A nanobody against an AlpA family transcriptional regulator

A methionine on a target helix lay at the heart of the site, flanked by hydrophobic side chains and an asparagine. The target was a bacterial AlpA family transcriptional regulator, and the binder was a nanobody. Every structure and binding outcome here came from computation, with nothing measured.

Target sequence: MQEVQVSTQAQFKHFTHNDRVIKLRDVIELTGLKKTSIYNLIKKNEFPKQITLARNSVGWVQSEVLQWVNDLMINRDLLH

Starting nanobody: QVQLVESGGRLVQTGGSLRLSCAASGDTSSIINMGWFRQAPGKEREFVAAILWNSEITYYADSVAGRFTISRDNAKNTVALQMNSLKPEDTAIYYCAAVSIDDDDTITNYWGQGTQVTVSS

Structure prediction before any mutation:
């Protein structure tokens, strides 16, 4: 079990020690999202932006993906 | 469609412990995370803790970190909140929450009915 501390304040992130660049497989495992759902969200510009790795590969900052998932619960609560 | 039912709220003394439970039913395969919010009298509802359904990574509000533990029982589709070192400030109605995504990529938030936790001096 891994614990990640996440603030509801949108202005900062506190994941530097746990932060990693992760690939699509890892995003699926962390979030439980289907591959097709992730691609659809990317098309709509509604998913954390990718970063370019060496040799034309891409990935994501793990803390940004985790914050995105948590925001679905926290920020949508405010819109209830 | 997902239904959430909380249980375990009661009166406890300062310094005590309490375990809340939330049972999920319905289309539980669509859940991507579950968590707990609370609302004290005269205050806005606030985030307490969440757990990602698939990876079981946990998140906590600063006010409860180190005292509360969220966990999942996959066999029962149940999420629990273990609350230790309770303070009068923890007095609130505690709500279970879930986020789901369906086959059309529609994201929906679900809430339980709430369970009252009262921490006396």
């Amino acid at each position: 079990m891994q614990e990640v501390q996440v603030s509801t304040q949108a202005q900062f992130k506190h994941f530097t020690h746990n932060d990693r660049v992760i690939k699509l497989r890892d995003v699926i495992e962390l979030t439980g999202l289907k591959k097709t759902s992730i691609y659809n969200l990317i098309k709509k510009n509604e998913f954390p932006k990718q970063i370019t790795l060496a040799r034309n590969s891409v990935g994501w900052v793990q803390s940004e993906v985790l914050q995105w998932v948590n925001d679905l619960m926290i920020n949508r609560d405010l819109l209830h | 469609q997902v239904q959430l039912v909380e249980s375990g709220g009661r009166l406890v003394q300062t310094g005590g412990s309490l375990r809340l439970s939330c049972a999920a039913s319905g289309d539980t395969s669509s859940i991507i995370n579950m968590g707990w919010f609370r609302q004290a009298p005269g205050k806005e509802r606030e985030f307490v803790a969440a757990i990602l359904w698939n990876s079981e990574i946990t998140y906590y509000a600063d006010s409860v970190a180190g005292r509360f533990t969220i966990s999942r029982d996959n066999a029962k589709n149940t999420v629990a909140l273990q609350m230790n070192s309770l303070k009068p400030e923890d007095t609130a109605i505690y709500y279970c929450a879930a986020v789901s995504i369906d086959d059309d990529d529609t994201i929906t938030n679900y809430w339980g009915q709430g369970t009252q936790v009262t921490v006396s001096s």

Numbering ran sequentially along each chain, without an antibody scheme. Initially, binder F37 and V99 rested on that methionine, target M73. CDR2 reached the target's N-terminus and E29 to G32, while CDR3 covered target L33, S37, N40 and L72. Each candidate was built on the best design so far, the incumbent, and compared with it.

The first candidate carried Y59L in CDR2, where the tyrosine lay against target V4, V6 and N70. Its predicted affinity was far below the incumbent's. No reliable pose emerged. Leucine has neither a flat ring nor a polar group, and may have been a poor partner for the N70 amide.

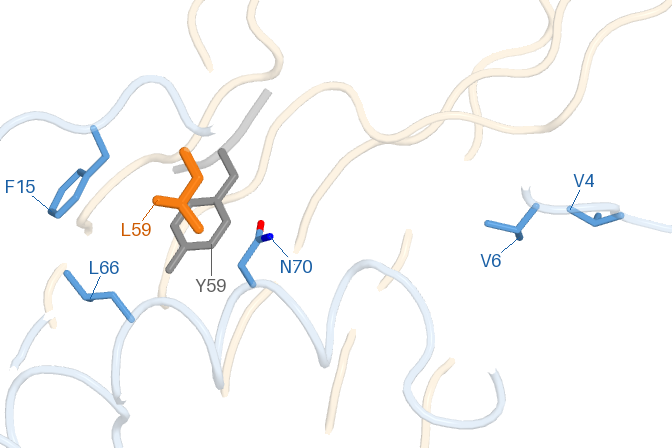
Y59L near target V4, V6 and N70, with the old side chain gray, the new one orange and target residues blue. Each close-up shows one of several predicted models, with close polar atoms joined by dashes; only those that persist from model to model count as bonds in the text.

Y59N replaced the same tyrosine with a small amide. The prediction: essentially no change in binding, so the incumbent stayed. N59 kept only the contact with target N70, while binder N33 gained packing on target V69 and M73. The ring therefore seemed dispensable if N70 still had a suitable neighbor.

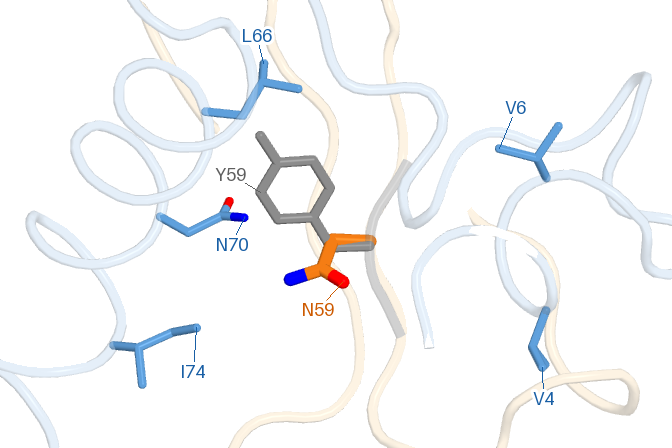
Y59N beside target V4, V6 and N70.

Next came I57F in CDR2, where the isoleucine touched target Q2 and V4. This substitution worsened predicted binding. The pose moved, and F57 lay on target L30 and L66. Despite added contacts elsewhere, the larger ring may have fitted only by displacing the binder.

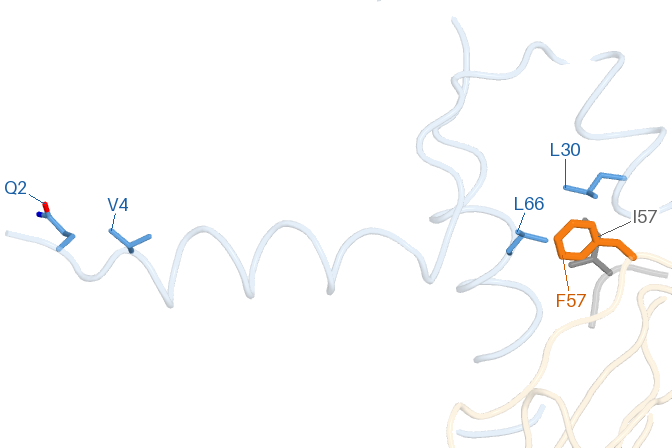
I57F among target Q2, V4, L30 and L66.

I107V shortened a CDR3 side chain resting on target L72. With it, the complex was expected to form less readily. Valine still reached L72, but the pose shifted, perhaps because the binder had to move to make up for the missing carbon.

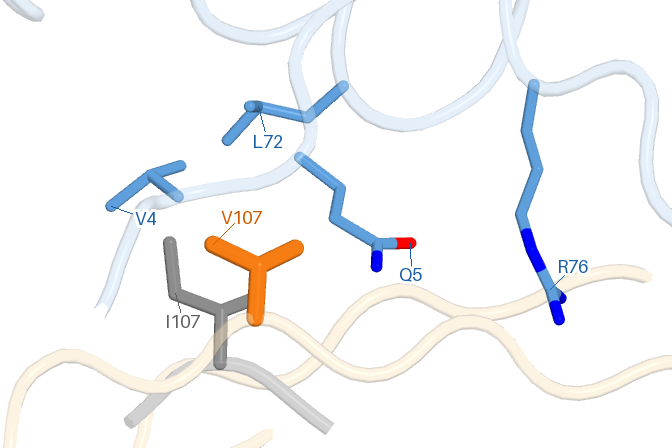
I107V near target L72 and R76.

S55Y and E56Y were tried together in CDR2. The serine lay against target L30 and hydrogen-bonded to its backbone, while the glutamate grazed target M1 and Q2. Computed affinity fell far below the incumbent's. No dependable pose was found. Adjacent rings might have crowded a loop that ran close to the target backbone, though neither was tested alone.

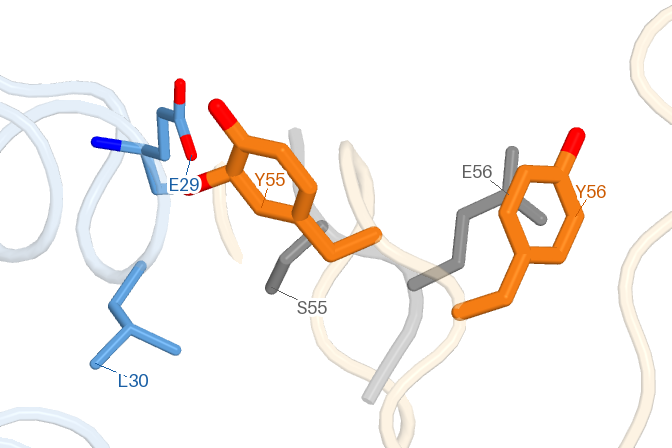
S55Y and E56Y near target E29 and L30.

Another candidate combined N54Y, I57L and I107S. Binder N54 hydrogen-bonded to the target's E29 backbone and touched G32, I57 met target Q2 and V4, and I107 met target L72. The result: a much worse predicted binder. It had no trustworthy pose. Losing both a polar anchor and hydrophobic cover for L72 was a plausible cause.

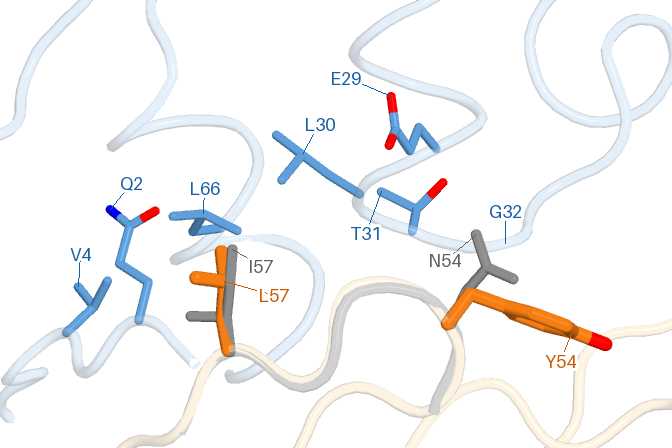
N54Y and I57L, overlaid on the earlier pose, near target Q2, V4, E29 and G32.

S55G, Y59N and T108S altered the serine bonded to target L30, the tyrosine on target V4, V6 and N70, and a CDR3 threonine with no lasting contact. Together they weakened modelled binding. In a shifted pose, N59 hydrogen-bonded to N70, but G55 and S108 held nothing steadily, and binder N54 lost target E29 and G32. Since Y59N alone had been neutral, a glycine-loosened CDR2 was one possible explanation.

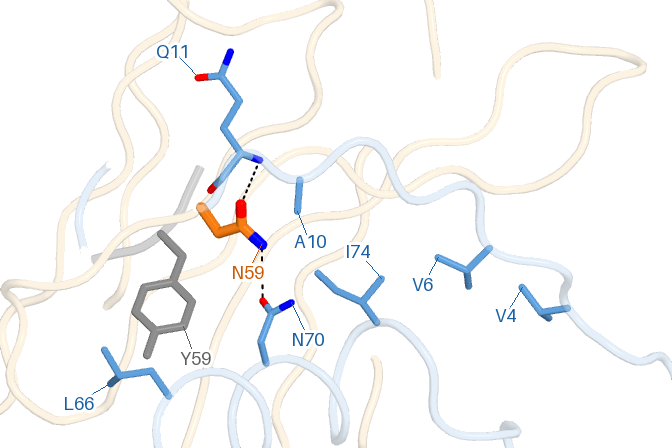
Y59N with target V4, V6 and N70.

M34V changed a CDR1 residue that only brushed target M73. The complex was predicted to form more readily, and this candidate became the incumbent. V34 was just as marginal a contact, but neighboring binder N33 now packed on target V69. The branched valine may have helped position the loop, although the contacts explained little.

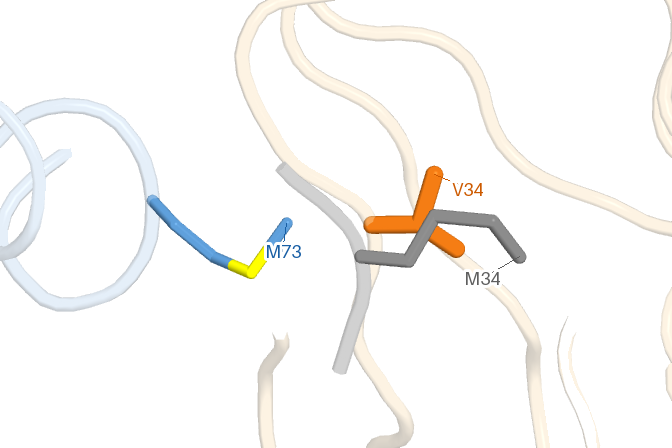
M34V beside target M73.

I101T placed a polar residue in CDR3 where isoleucine had rested on target L33. Affinity appeared lower than the incumbent's in the model. Threonine scarcely reached L33 and the pose moved, suggesting that this leucine needed a larger nonpolar partner.

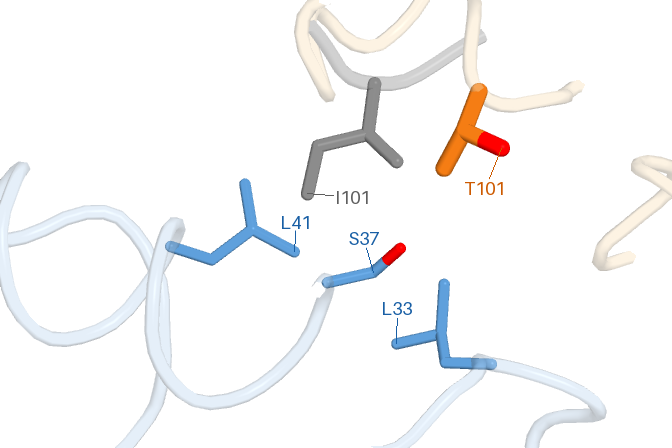
I101T near target L33, S37 and L41.

I32L and G35A in CDR1 were combined with A50H in CDR2. Binder I32 lay on target L33, while G35 and A50 hardly reached target M73. The verdict: a worse predicted binder. L32 kept its partner, A35 packed on M73, and H50 met target V69 and hydrogen-bonded to N70. These richer contacts did not explain the decline.

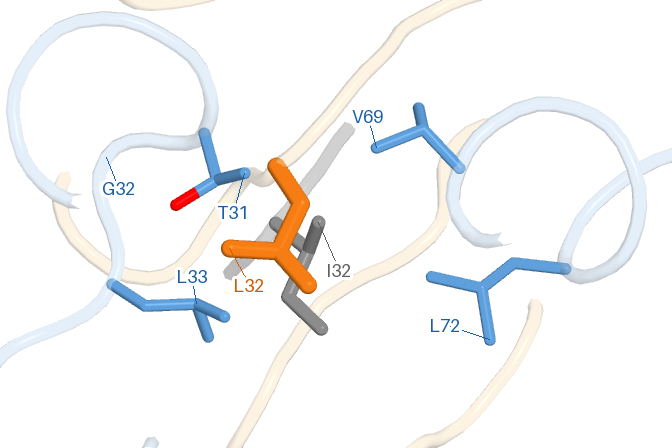
I32L near target L33, V69 and L72.

N54K, Y59L and I107V came next. In the incumbent, N54 held target E29 and G32, Y59 touched target N70, and I107 lay on target W68 and L72. The combination sharply worsened predicted binding. No reliable pose resulted, consistent with the earlier setbacks from Y59L and I107V individually. The lysine's own effect remained unknown.

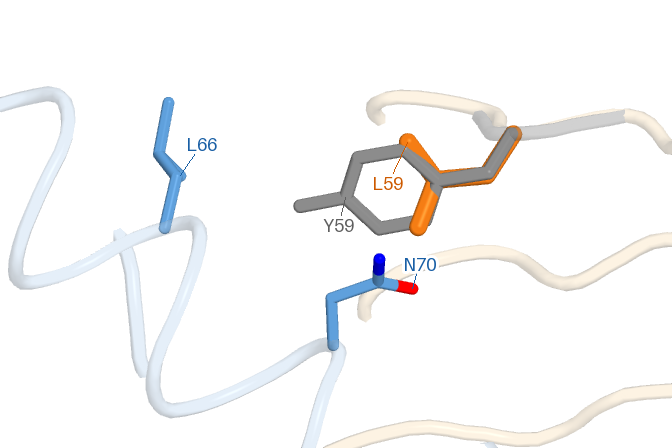
Y59L, overlaid on the earlier pose, near target L66 and N70.

A50E and L52M in CDR2 were paired with N109H in CDR3. Binder A50 grazed target M73, L52 rested on target L30 and V69, and N109 hydrogen-bonded to the target's L72 backbone. With these substitutions the complex was expected to form more readily, and all were carried forward. E50 hydrogen-bonded to target N70 and packed on M73, M52 met L66 and V69, and H109 kept the backbone bond while reaching R76. Longer side chains probably covered the helix more fully, though no single one could be credited.

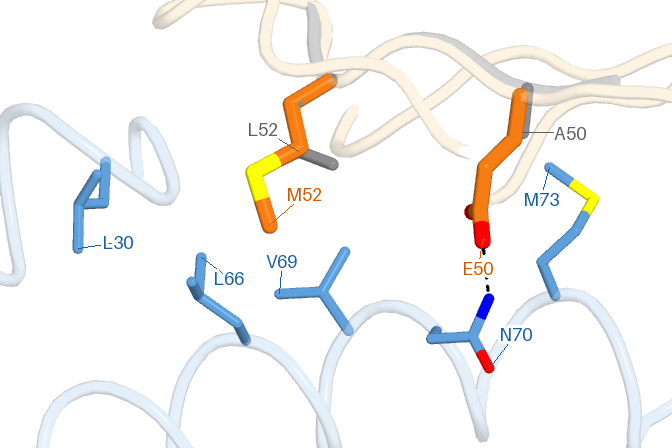
L52M and A50E against target L30, L66, V69, N70 and M73.

S55G, I57S and I101P changed the serine bonded to target L30, an isoleucine now only skimming target L30 and L66, and the isoleucine on target L33. Predicted affinity was far lower than the incumbent's. The pose could not be placed with confidence. Glycine and proline may have disturbed both loops as useful side chains were removed.

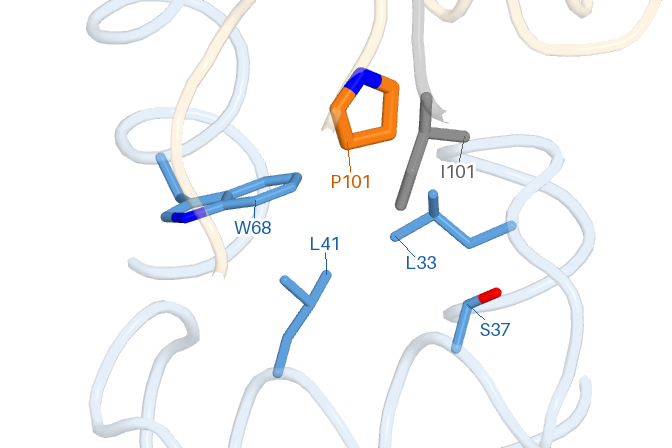
I101P, overlaid on the earlier pose, near target L33, S37 and L41.

S55T, V99I and D103T involved that same serine, the CDR3 valine on target L72 and M73, and an aspartate just within reach of target K34. The outcome: much weaker computed binding. T55 still touched target L30 but lacked the hydrogen bond, I99 kept its partners, and T103 had no stable contact. Binder N33 and D105 also lost hydrogen bonds to target V69 and K44, respectively. Added bulk may have eased the surfaces apart.

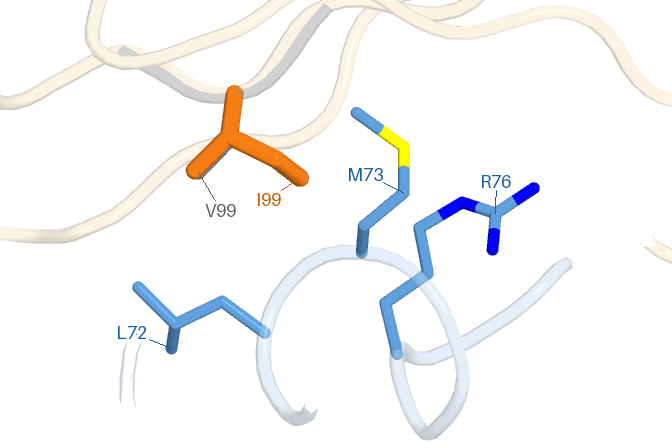
V99I near target L72, M73 and R76, with the old binder overlaid on the new pose.

I101S returned to the isoleucine covering target L33. It reduced predicted binding. Serine only brushed target L33 and S37, and binder D105 lost its backbone bond to target K44. As with threonine, a small polar side chain apparently left the leucine poorly covered.

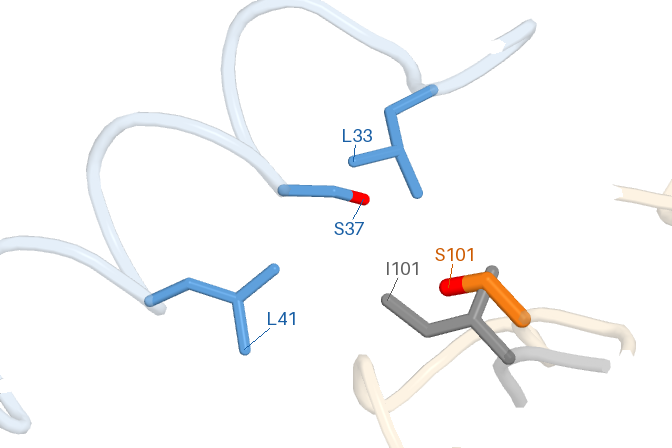
I101S near target L33, S37 and L41.

N33A and Y59W were made together. In CDR1, N33 hydrogen-bonded to the target's V69 backbone and packed on V69 and M73, while Y59 by now barely reached target L66 and N70. The complex was predicted to form more readily, making this the incumbent. A33 made little contact, but W59 spread across L66, V69 and N70, and binder I32 gained V69. The broad indole may have outweighed both the lost bond and a new approach of binder R45 to the like-charged target R76, but neither substitution was isolated.

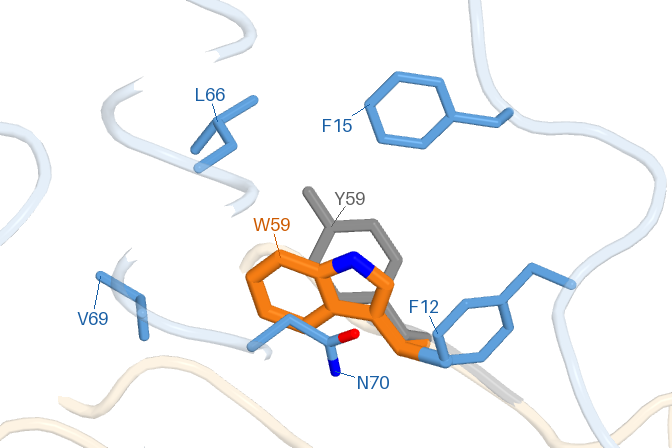
Y59W near target L66, V69 and N70, with the old binder overlaid on the new pose.

S55A and I57V trimmed the serine bonded to target L30 and the isoleucine now resting on target L66. Modelled affinity was about the same, and the incumbent was kept. V57 retained L66, A55 barely met L30, and binder N54 lost target E29 and G32. These polar contacts seemed less necessary here, possibly because the helix contacts sufficed.

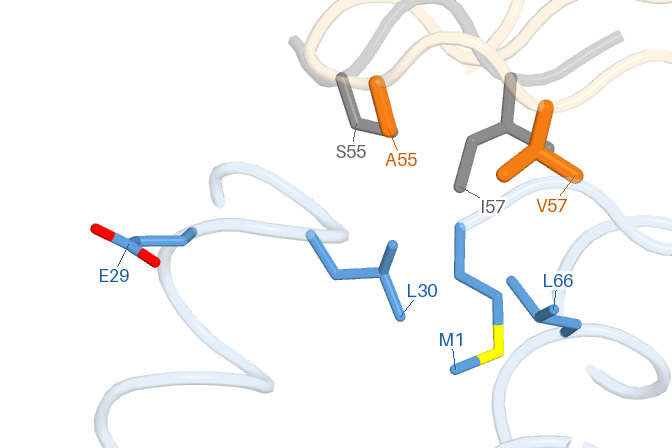
I57V and S55A near target E29, L30 and L66.

A33I, E50V and T106W changed an alanine skimming target V69 and M73, the glutamate on target N70 and M73, and a CDR3 threonine grazing target K44. The prediction: a far worse binder. In a shifted pose, I33 packed on V69 and M73, V50 kept M73 but lost the N70 bond, and W106 found no steady partner. Binder I32 lost target L33 and V69. Crowding at position 33 and the missing bond were both plausible causes.

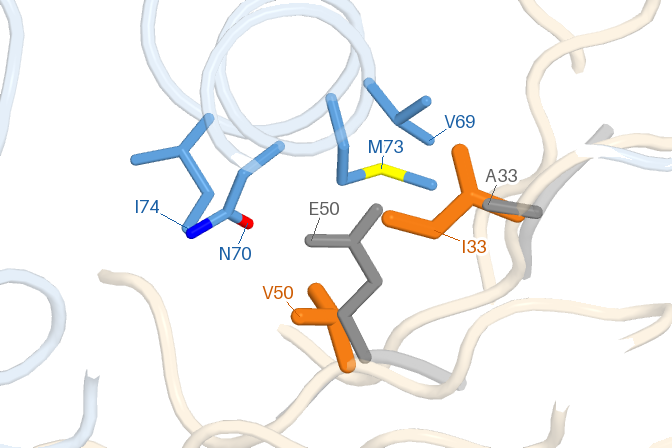
E50V and A33I near target V69, N70 and M73.

The best design overall was the incumbent carrying N33A, M34V, A50E, L52M, Y59W and N109H. Its predicted binding was far better than the starting nanobody's, and its interface was modelled with confidence.

Final nanobody: QVQLVESGGRLVQTGGSLRLSCAASGDTSSIIAVGWFRQAPGKEREFVAEIMWNSEITWYADSVAGRFTISRDNAKNTVALQMNSLKPEDTAIYYCAAVSIDDDDTITHYWGQGTQVTVSS

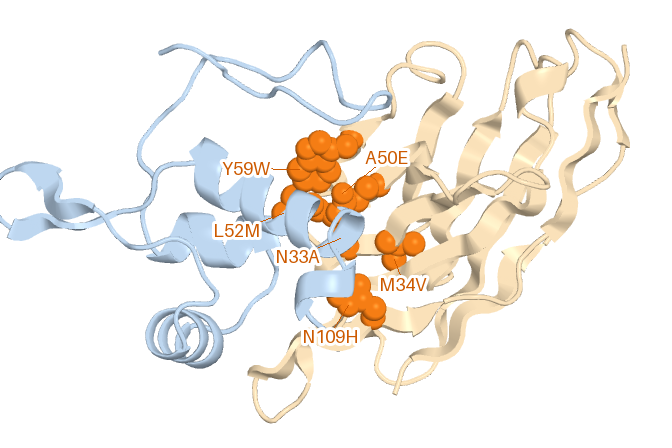
The final complex, with the target pale blue, the binder pale orange and side chains that differ from the start as orange spheres.

The predictions favored broad, mostly nonpolar coverage of the target helix from L66 to I74. Binder F37, F47 and V99 covered target L72, M73 and I74, while M52, I57 and W59 gathered around L66. Isoleucine was preferred at binder position 101, against target L33 and L41, and at 107, against L72 and L79. The favored combinations also had a small residue at binder position 33 and valine at 34.

Polar partners completed the predicted interface: binder E50 for target N70, H109 for the L72 backbone, and D105 for S37, N40 and K44. Binder N54 and S55 bonded to the target's E29 and L30 backbone, though one candidate gave up both bonds at no evident cost. The predictions argued against leucine at binder position 59, phenylalanine at 57, valine at 107, small polar residues at 101, and paired tyrosines at 55 and 56. Extra contacts alone did not ensure better predicted binding, and every candidate that shifted the pose fared worse.